# Side-chain recognition between a minibinder and a MarR family regulator

The target was a MarR family DNA-binding transcriptional regulator from Bacillaceae.

Target sequence: MDKKELLRAVDESLFDLSLCVEEEFGAHFHEIPDRYRFVLLMVSRYSTLYVRDVAELLHASRSSVSQLLSKMEAEEYIVRELDPNERRQTFVKLGRAGKAALEAMRETRNRISAKYLRQLSHEDLEDFYRIANNLKTIVKEEQEAYTSHTCEREIEYNN

Starting minibinder, 92 residues: MSFFFEFLFRLSMQFVKVLNKKELEEYIDMIRENVPPDEAKEIIRFARKLSNPDLSSPELFFLLMQIFHKMRSAGVSSEKLREFFRFLTEPR

Predicted starting complex, target first:
Amino acid sequence: MDKKELLRAVDESLFDLSLCVEEEFGAHFHEIPDRYRFVLLMVSRYSTLYVRDVAELLHASRSSVSQLLSKMEAEEYIVRELDPNERRQTFVKLGRAGKAALEAMRETRNRISAKYLRQLSHEDLEDFYRIANNLKTIVKEEQEAYTSHTCEREIEYNN
Amino acid sequence: MSFFFEFLFRLSMQFVKVLNKKELEEYIDMIRENVPPDEAKEIIRFARKLSNPDLSSPELFFLLMQIFHKMRSAGVSSEKLREFFRFLTEPR
Repeated sequence: MDKKELLRAVDESLFDLSLCVEEEFGAHFHEIPDRYRFVLLMVSRYSTLYVRDVAELLHASRSSVSQLLSKMEAEEYIVRELDPNERRQTFVKLGRAGKAALEAMRETRNRISAKYLRQLSHEDLEDFYRIANNLKTIVKEEQEAYTSHTCEREIEYNN
Repeated sequence: MSFFFEFLFRLSMQFVKVLNKKELEEYIDMIRENVPPDEAKEIIRFARKLSNPDLSSPELFFLLMQIFHKMRSAGVSSEKLREFFRFLTEPR
């Protein structure tokens, strides 16, 4: 198998794995709208998240996003706060219900991954850890060479 | 281990190509053939952004998540979802 064929085979296997896991995960959280889950993921992953960033990331109008965030805030999934240092910018931060939902999602993901990963042999798990670390390094080096993304403000990854 | 499955999904997306005009029209046709008309409109609106070469990695990730979750919610089978993803990642 040449490298092109192997890369395609790896890609197909990873996509199939992702679909299987996402379906199992989604069965536990179908009561939360997908857009709520996406916003919560954004809040958890970015150290600074403004309302305008949510609109950009959801590929949606500011009015549509404002309505969504108002519903989420009323349900305590998020809190909006004016940024004292940036004119007319509003932070989107995690609310009480949002913290609980993210923790439940994290616990569910950990349970699903542990169920499947513990079925690997010790040797296979060591190899997987080594490969994952190698890929993490490659991604970090490319991202350090990367300038700001398409918006005028850098969105910093947090985790 | 919470990063394991999200990392796998993000890694798979690294092979996603920017669709040219012809490829985009083919992809839209596939959506119309496999998704009910009312749901297809929104999915097509997102899919048109797949021709934008300036999408940041976070923008692409959430764009794809929205497209694929909406297709699944519309009843598209896992087998068809593979075809939709393969179209985006298949070499020209």

All structures and effects on binding described here were predicted by computation, and none was measured in a laboratory.

## Aromatic side chains along the target's helices

The first candidate carried Phe68Tyr: a worse binder than the starting design, by prediction. In the binder's fourth helix, Phe68 had rested against target Phe15. Tyrosine keeps that ring but adds a hydroxyl, which can be costly to bury without a hydrogen-bond partner. The site may have preferred a wholly nonpolar ring, although the candidate could not be placed reliably on the target to check this. The starting design remained the running best.

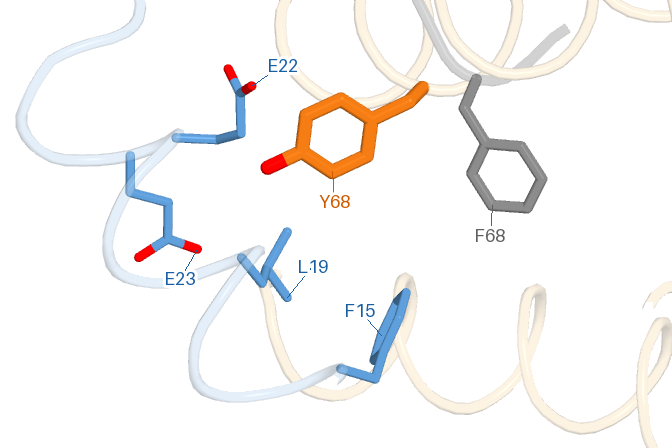
Binder change Phe68Tyr, with the old side chain in gray, the new one in orange, and target Phe15, Leu19, Glu22 and Glu23 in blue. In every panel, a dashed line is a polar contact in that particular model; a bond that most other predictions lack is treated as absent in the text.

The takeaway for Phe5Tyr was that predicted binding deteriorated. Phe5, in the binder's N-terminal loop, had lain against target Val21 and Ser113. No dependable model of the new complex emerged, so the contacts could not explain why the added hydroxyl was unfavorable in this sequence. The change was set aside.

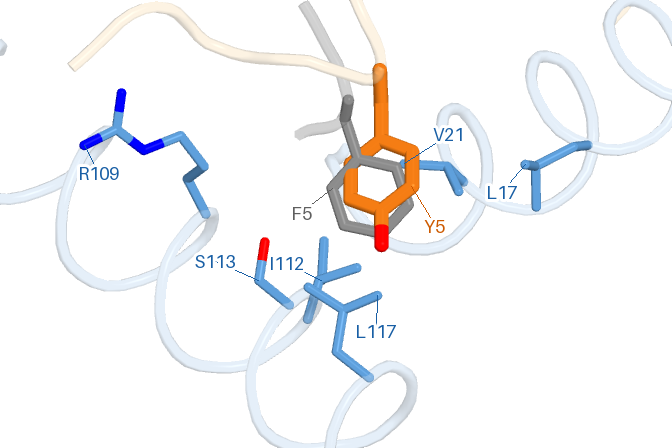
Binder change Phe5Tyr among target Leu17, Val21, Arg109, Ile112, Ser113 and Leu117.

The computed effect of Ser2Tyr + Phe9Met + Phe62Trp + Phe68Val on binding, judged against the running best, was a reduction. Binder Ser2 had only grazed target Arg106, Arg109 and Asn110, while Phe9, in the first helix, had met target Ser18. In the fourth helix, Phe62 had nestled among target Phe38, Leu41, Met42 and Leu57, and Phe68 had touched target Phe15. Tryptophan may have crowded its hydrophobic site, and valine may have been too short to replace a ring. With the bound arrangement uncertain and the changes made together, none could be blamed individually, and none was kept.

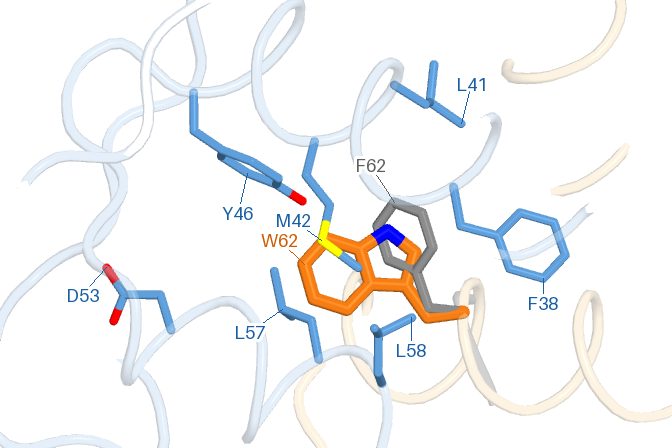
Binder change Phe62Trp, with the candidate laid onto the earlier design's pose beside target Phe38, Leu41, Met42 and Leu57.

Phe85His gave a far better predicted binder. In the binder's fifth helix, Phe85 had leaned on target Phe15, and histidine preserved that contact with a smaller, more polar ring. The gains appeared elsewhere: the binder's own Phe15 reached target Leu7 and Arg8, and binder Arg72 formed a salt bridge with target Glu23. A ring capable of hydrogen bonding plausibly suited the neighborhood of the acidic target Asp11 and let the binder settle more closely. This candidate became the running best.

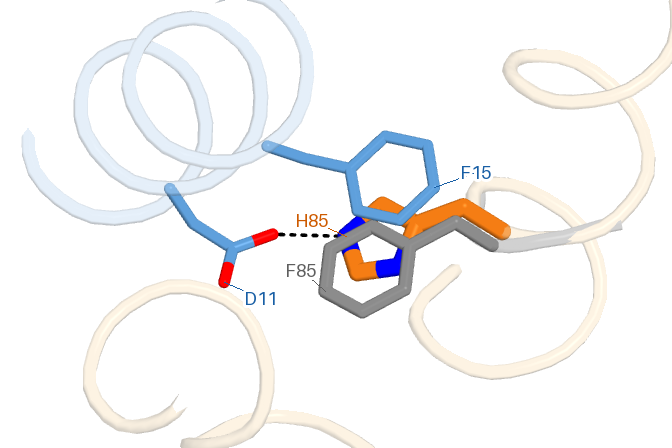
Binder change Phe85His beside target Asp11 and Phe15.

For Phe4Gly, the finding was that modelled binding improved. In the running best, this loop phenylalanine had made only glancing contact with target Arg109, Ser113 and Phe128. Glycine likewise just brushed target Val21 and Arg109, and a salt bridge between binder Glu6 and target Arg45 disappeared, so the contacts offered no obvious gain. Perhaps trading a poorly buried ring for a more permissive backbone helped the loop fit. Gly4 joined His85 in the running best.

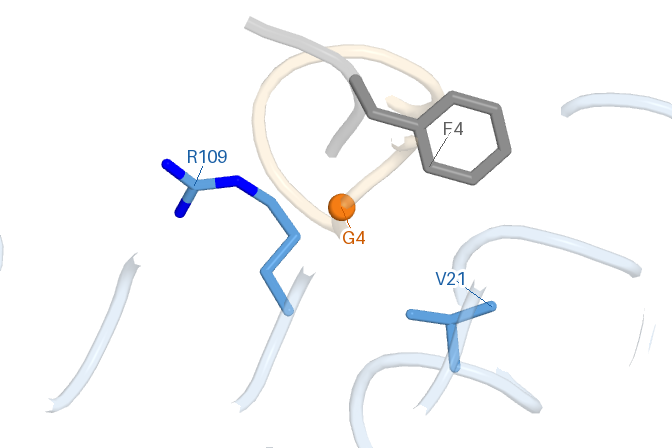
Binder change Phe4Gly, with the old binder laid onto the new pose near target Val21 and Arg109.

The effect of Phe62Tyr, relative to the running best, was a large reduction in predicted binding. Binder Phe62 had occupied the nonpolar patch formed by target Phe38, Leu41, Met42 and Leu57, and with tyrosine the complex could no longer be modelled with confidence. None of those target side chains is a good partner for a hydroxyl, so the likely cost was burying a polar group in a space already well filled. Phe62 stayed.

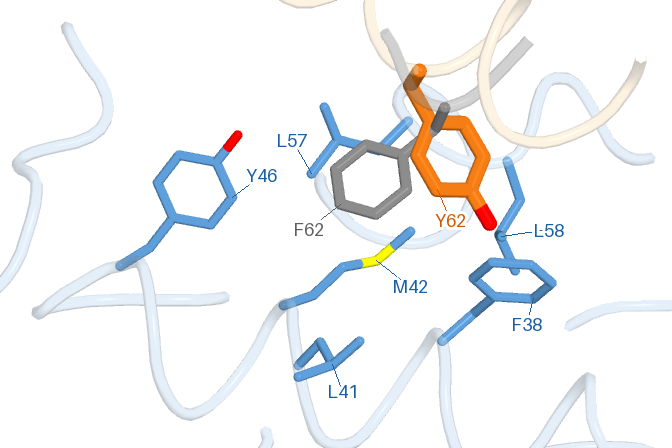
Binder change Phe62Tyr among target Phe38, Leu41, Met42, Tyr46, Leu57 and Leu58.

## Polar margins and the N-terminal loop

Glu59Gln brought essentially no change in predicted binding. Glu59, in the binder's fourth helix, had sat near the similarly charged target Glu56 while its backbone hydrogen-bonded to target His59. Glutamine removed the charge and kept the bond, which needs no particular side chain. The repulsion had presumably been weak, as it often is where water screens the charges. The running best retained Glu59.

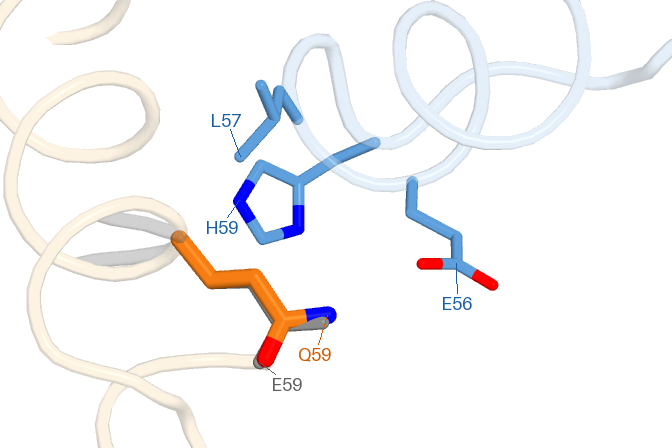
Binder change Glu59Gln near target Glu56, Leu57 and His59.

The upshot of Ser78Asn was that computed binding held steady. Ser78, in the binder's fifth helix, had scarcely reached target Leu19, whereas the longer asparagine rested against it. Binder Phe3 also met target Leu41, and the backbones of binder Phe5 and Glu6 gained hydrogen bonds to target Glu22. These additions brought no net benefit, possibly because polar groups must give up water to make such contacts. The change was not carried forward.

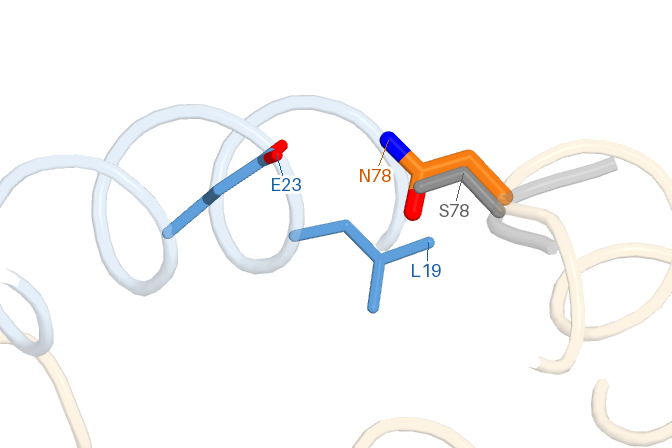
Binder change Ser78Asn beside target Leu19 and Glu23.

Judged against the running best, the predicted effect of Phe5Tyr + Phe46Leu + Glu59Gln + Ser73Lys on binding was an improvement. Binder Phe5 had by then been lying against target Ser18 and Glu22. Tyr5 instead lodged among target Val21, Phe25, Arg109 and Ile112, hydrogen-bonding to the backbones of target Arg109 and Ser113 and to the Ser113 side chain. Both ring and hydroxyl thus had suitable partners. In the fourth helix, Lys73 formed a salt bridge with target Asp34, which serine had hardly reached.

In the binder's third helix, Leu46 only skimmed target Leu58 and His59, where phenylalanine had pressed against the histidine, and neighboring binder Arg45 gained a hydrogen bond to the backbone of target His59. Binder Gln59 kept its backbone hydrogen bond. Tyr5 and Lys73 offered plausible explanations, but neither could take the credit alone. Since Phe5Tyr had been unfavorable in the starting design, its value apparently depended on the surrounding sequence, perhaps including the adjacent Gly4. All four changes entered the running best.

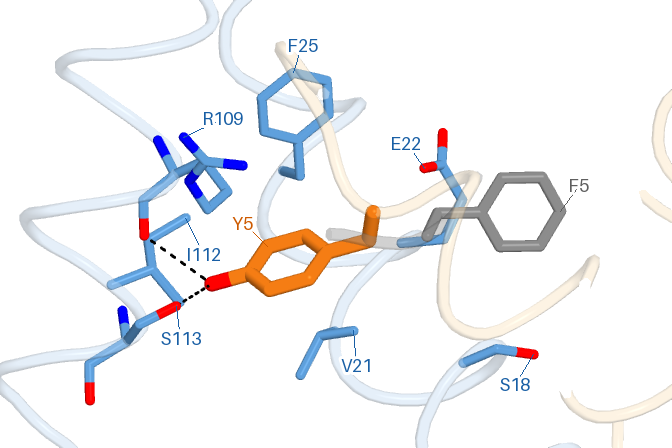
Binder change Phe5Tyr with target Ser18, Val21, Glu22, Phe25, Arg109, Ile112 and Ser113.

## The hydrophobic patch and neighboring target Arg45

Arg10Glu + Lys49His + Pro58Glu + Phe62Met made a worse binder in the prediction. In the binder's first helix, Glu10 turned a like-charge pairing with target Arg45 into a salt bridge. Binder His49 kept the contact with target His59, Glu58 kept that with target Tyr46, and Met62 touched the same hydrophobic residues as phenylalanine had.

The binder's N-terminal loop shifted, however. Ser2 lost its backbone hydrogen bond to target Arg109, Phe3 exchanged target Ser44 and Leu102 for target Phe128, and Tyr5 added contacts with target Ser18 and Glu22. This rearrangement, or the replacement of rigid proline and phenylalanine by flexible residues, may have outweighed the salt bridge. The individual effects could not be separated, and the running best stood.

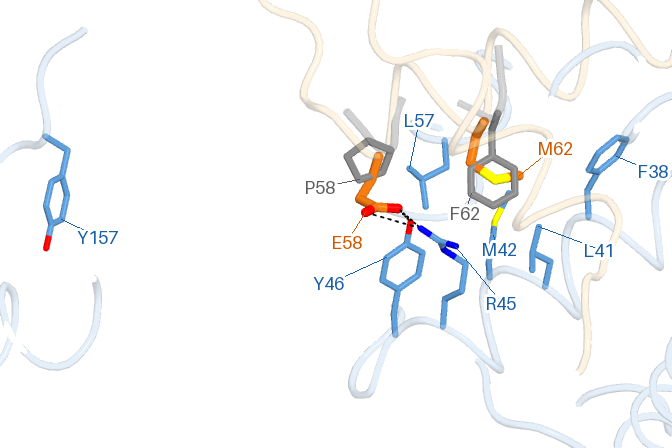
Binder changes Phe62Met and Pro58Glu with target Phe38, Leu41, Met42, Arg45, Tyr46 and Leu57.

The verdict on Glu6Tyr + Leu46Phe + Phe62Tyr + His85Ser was that predicted binding deteriorated sharply. In the running best, binder Glu6 had touched target Leu41, Leu46 had lain loosely by target Leu58 and His59, and Phe62 had filled the hydrophobic patch. His85 had both contacted target Phe15 and hydrogen-bonded to target Asp11, a double role for which serine was probably too small. The candidate yielded no trustworthy bound structure. Phe62Tyr was a reasonable suspect, having been very damaging alone, but the other changes could have contributed. All were discarded.

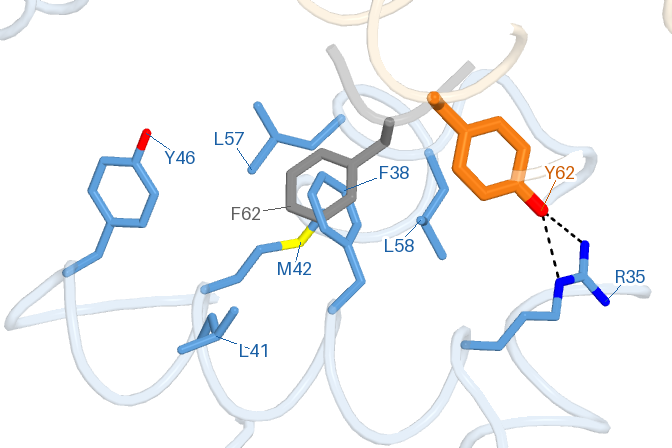
Binder change Phe62Tyr with target Arg35, Phe38, Leu41, Met42 and Leu57.

The modelled effect of Arg10Trp on binding, compared with the running best, was a reduction. The change removed the binder's positive charge beside target Arg45, but tryptophan found no lasting contact of its own. Binder Phe3 lost its backbone hydrogen bond with target Arg106, and Tyr5 lost its packing and hydrogen bond with target Arg109. New contacts from Tyr5 to target Ser18 and Glu22, and a salt bridge from binder Glu6 to target Arg109, apparently did not compensate. Both candidates that replaced Arg10 had a rearranged loop, which suggested an indirect role for the arginine. It was retained.

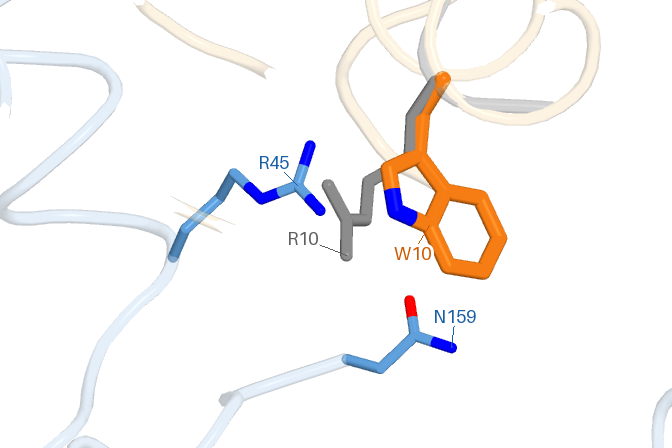
Binder change Arg10Trp with target Arg45 and Asn159.

Phe62Leu produced a far worse predicted binder. Leucine still reached target Met42 and Leu57 but no longer met target Phe38 or Leu41. At the binder's N-terminus, Met1 and Ser2 gained contacts with target Phe128 and Asn110, respectively, while Ser2 lost its backbone bond to target Arg109 and Phe3 left target Ser44 and Leu102. Hydrophobicity alone seemed insufficient at position 62. Taken with the tyrosine result, and more loosely with the candidates containing tryptophan or methionine, this pointed to a site matched to phenylalanine's size and flat, nonpolar ring. Phe62 was again kept.

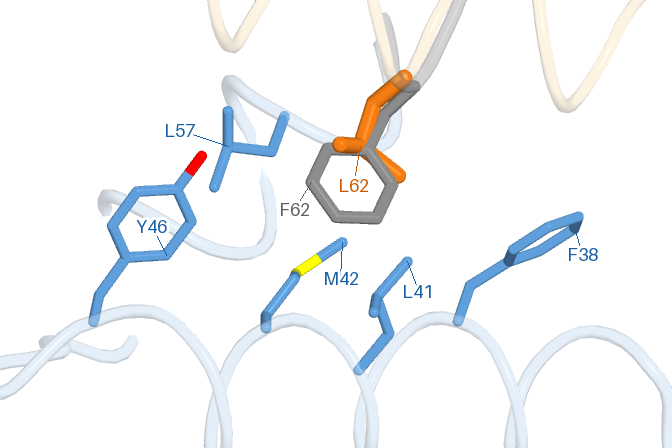
Binder change Phe62Leu among target Phe38, Leu41, Met42, Tyr46 and Leu57.

## Around target Phe15 and His59

The takeaway for Phe9His was that computed binding weakened. Binder Phe9 had rested on target Phe15 in the running best, whereas histidine merely grazed target Ser18. Binder Leu8 gained contact with target Leu14, and binder Ser12 and His69 gained hydrogen bonds to target Asp11 and Asp34, respectively. Against this, binder Ser2 and Phe3 again lost their links to target Arg109, Ser44 and Leu102. Unlike His85, His9 failed to preserve the ring contact with target Phe15, which may explain why the same substitution had opposite effects at these positions. The change was dropped.

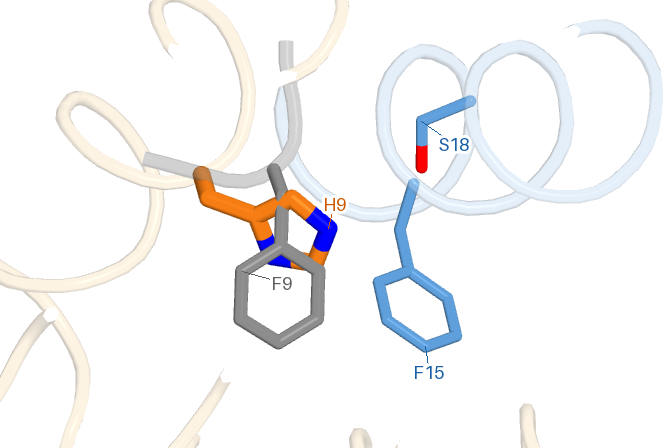
Binder change Phe9His beside target Phe15 and Ser18.

The effect of Leu55Val on expected binding, set against the running best, was a reduction. Leu55, in a binder loop, had lightly touched target His59, and the shorter valine made no persistent contact. Binder His69 gained a hydrogen bond to target Asp34, but Ser2 and Phe3 lost backbone bonds to target Arg109 and Arg106, and Phe3 left target Ser44. So small a local loss did not readily explain the result, although valine's branching near the backbone might have altered its loop. Leu55 stayed.

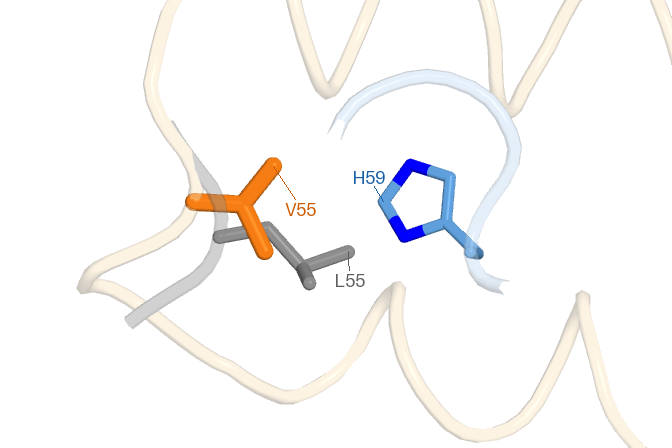
Binder change Leu55Val near target His59.

## The interface as a whole

The best design overall carried Phe4Gly + Phe5Tyr + Phe46Leu + Glu59Gln + Ser73Lys + Phe85His. It was predicted to bind far better than the starting design, and its interface was modelled with confidence.

Final sequence: MSFGYEFLFRLSMQFVKVLNKKELEEYIDMIRENVPPDEAKEIIRLARKLSNPDLSSPQLFFLLMQIFHKMRKAGVSSEKLREFHRFLTEPR

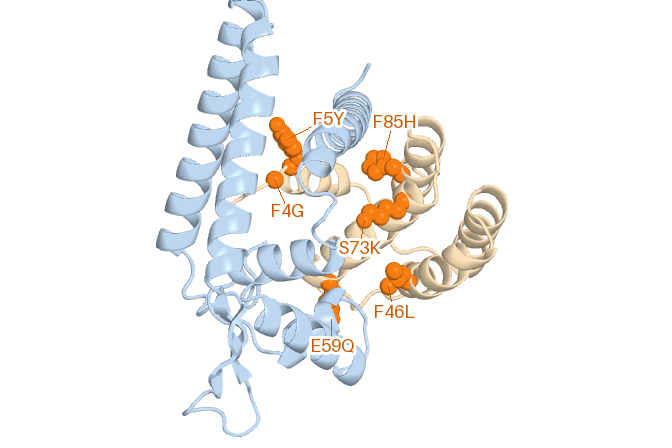
The whole final complex, with the target in pale blue, the binder in pale orange, and side chains that differ from the start as orange spheres.

The predictions favored a binder with unsubstituted phenyl rings on the target's nonpolar surfaces: Phe62 against target Phe38, Leu41, Met42 and Leu57, and Phe9 and Phe68 against target Phe15. Polar rings were favored where they could both pack and hydrogen-bond, most clearly His85 beside target Asp11 and Phe15. In the binder's N-terminal loop, glycine was preferred to phenylalanine at position 4, while Tyr5, reaching toward target Arg109 and Ser113, was favored only in combination with other changes. Binder Lys73, Arg82 and Arg86 supplied positive partners for target Asp34, Asp16 and Glu12, although none was tested alone.

The predictions disfavored a hydroxyl on the ring at binder position 62 or 68, leucine at 62, histidine at 9, tryptophan at 10 and valine at 55. Relieving a like-charge pairing or adding a peripheral contact was not enough in itself. The favored design kept its aromatic side chains seated and its N-terminal backbone hydrogen-bonded to target Arg106 and Arg109.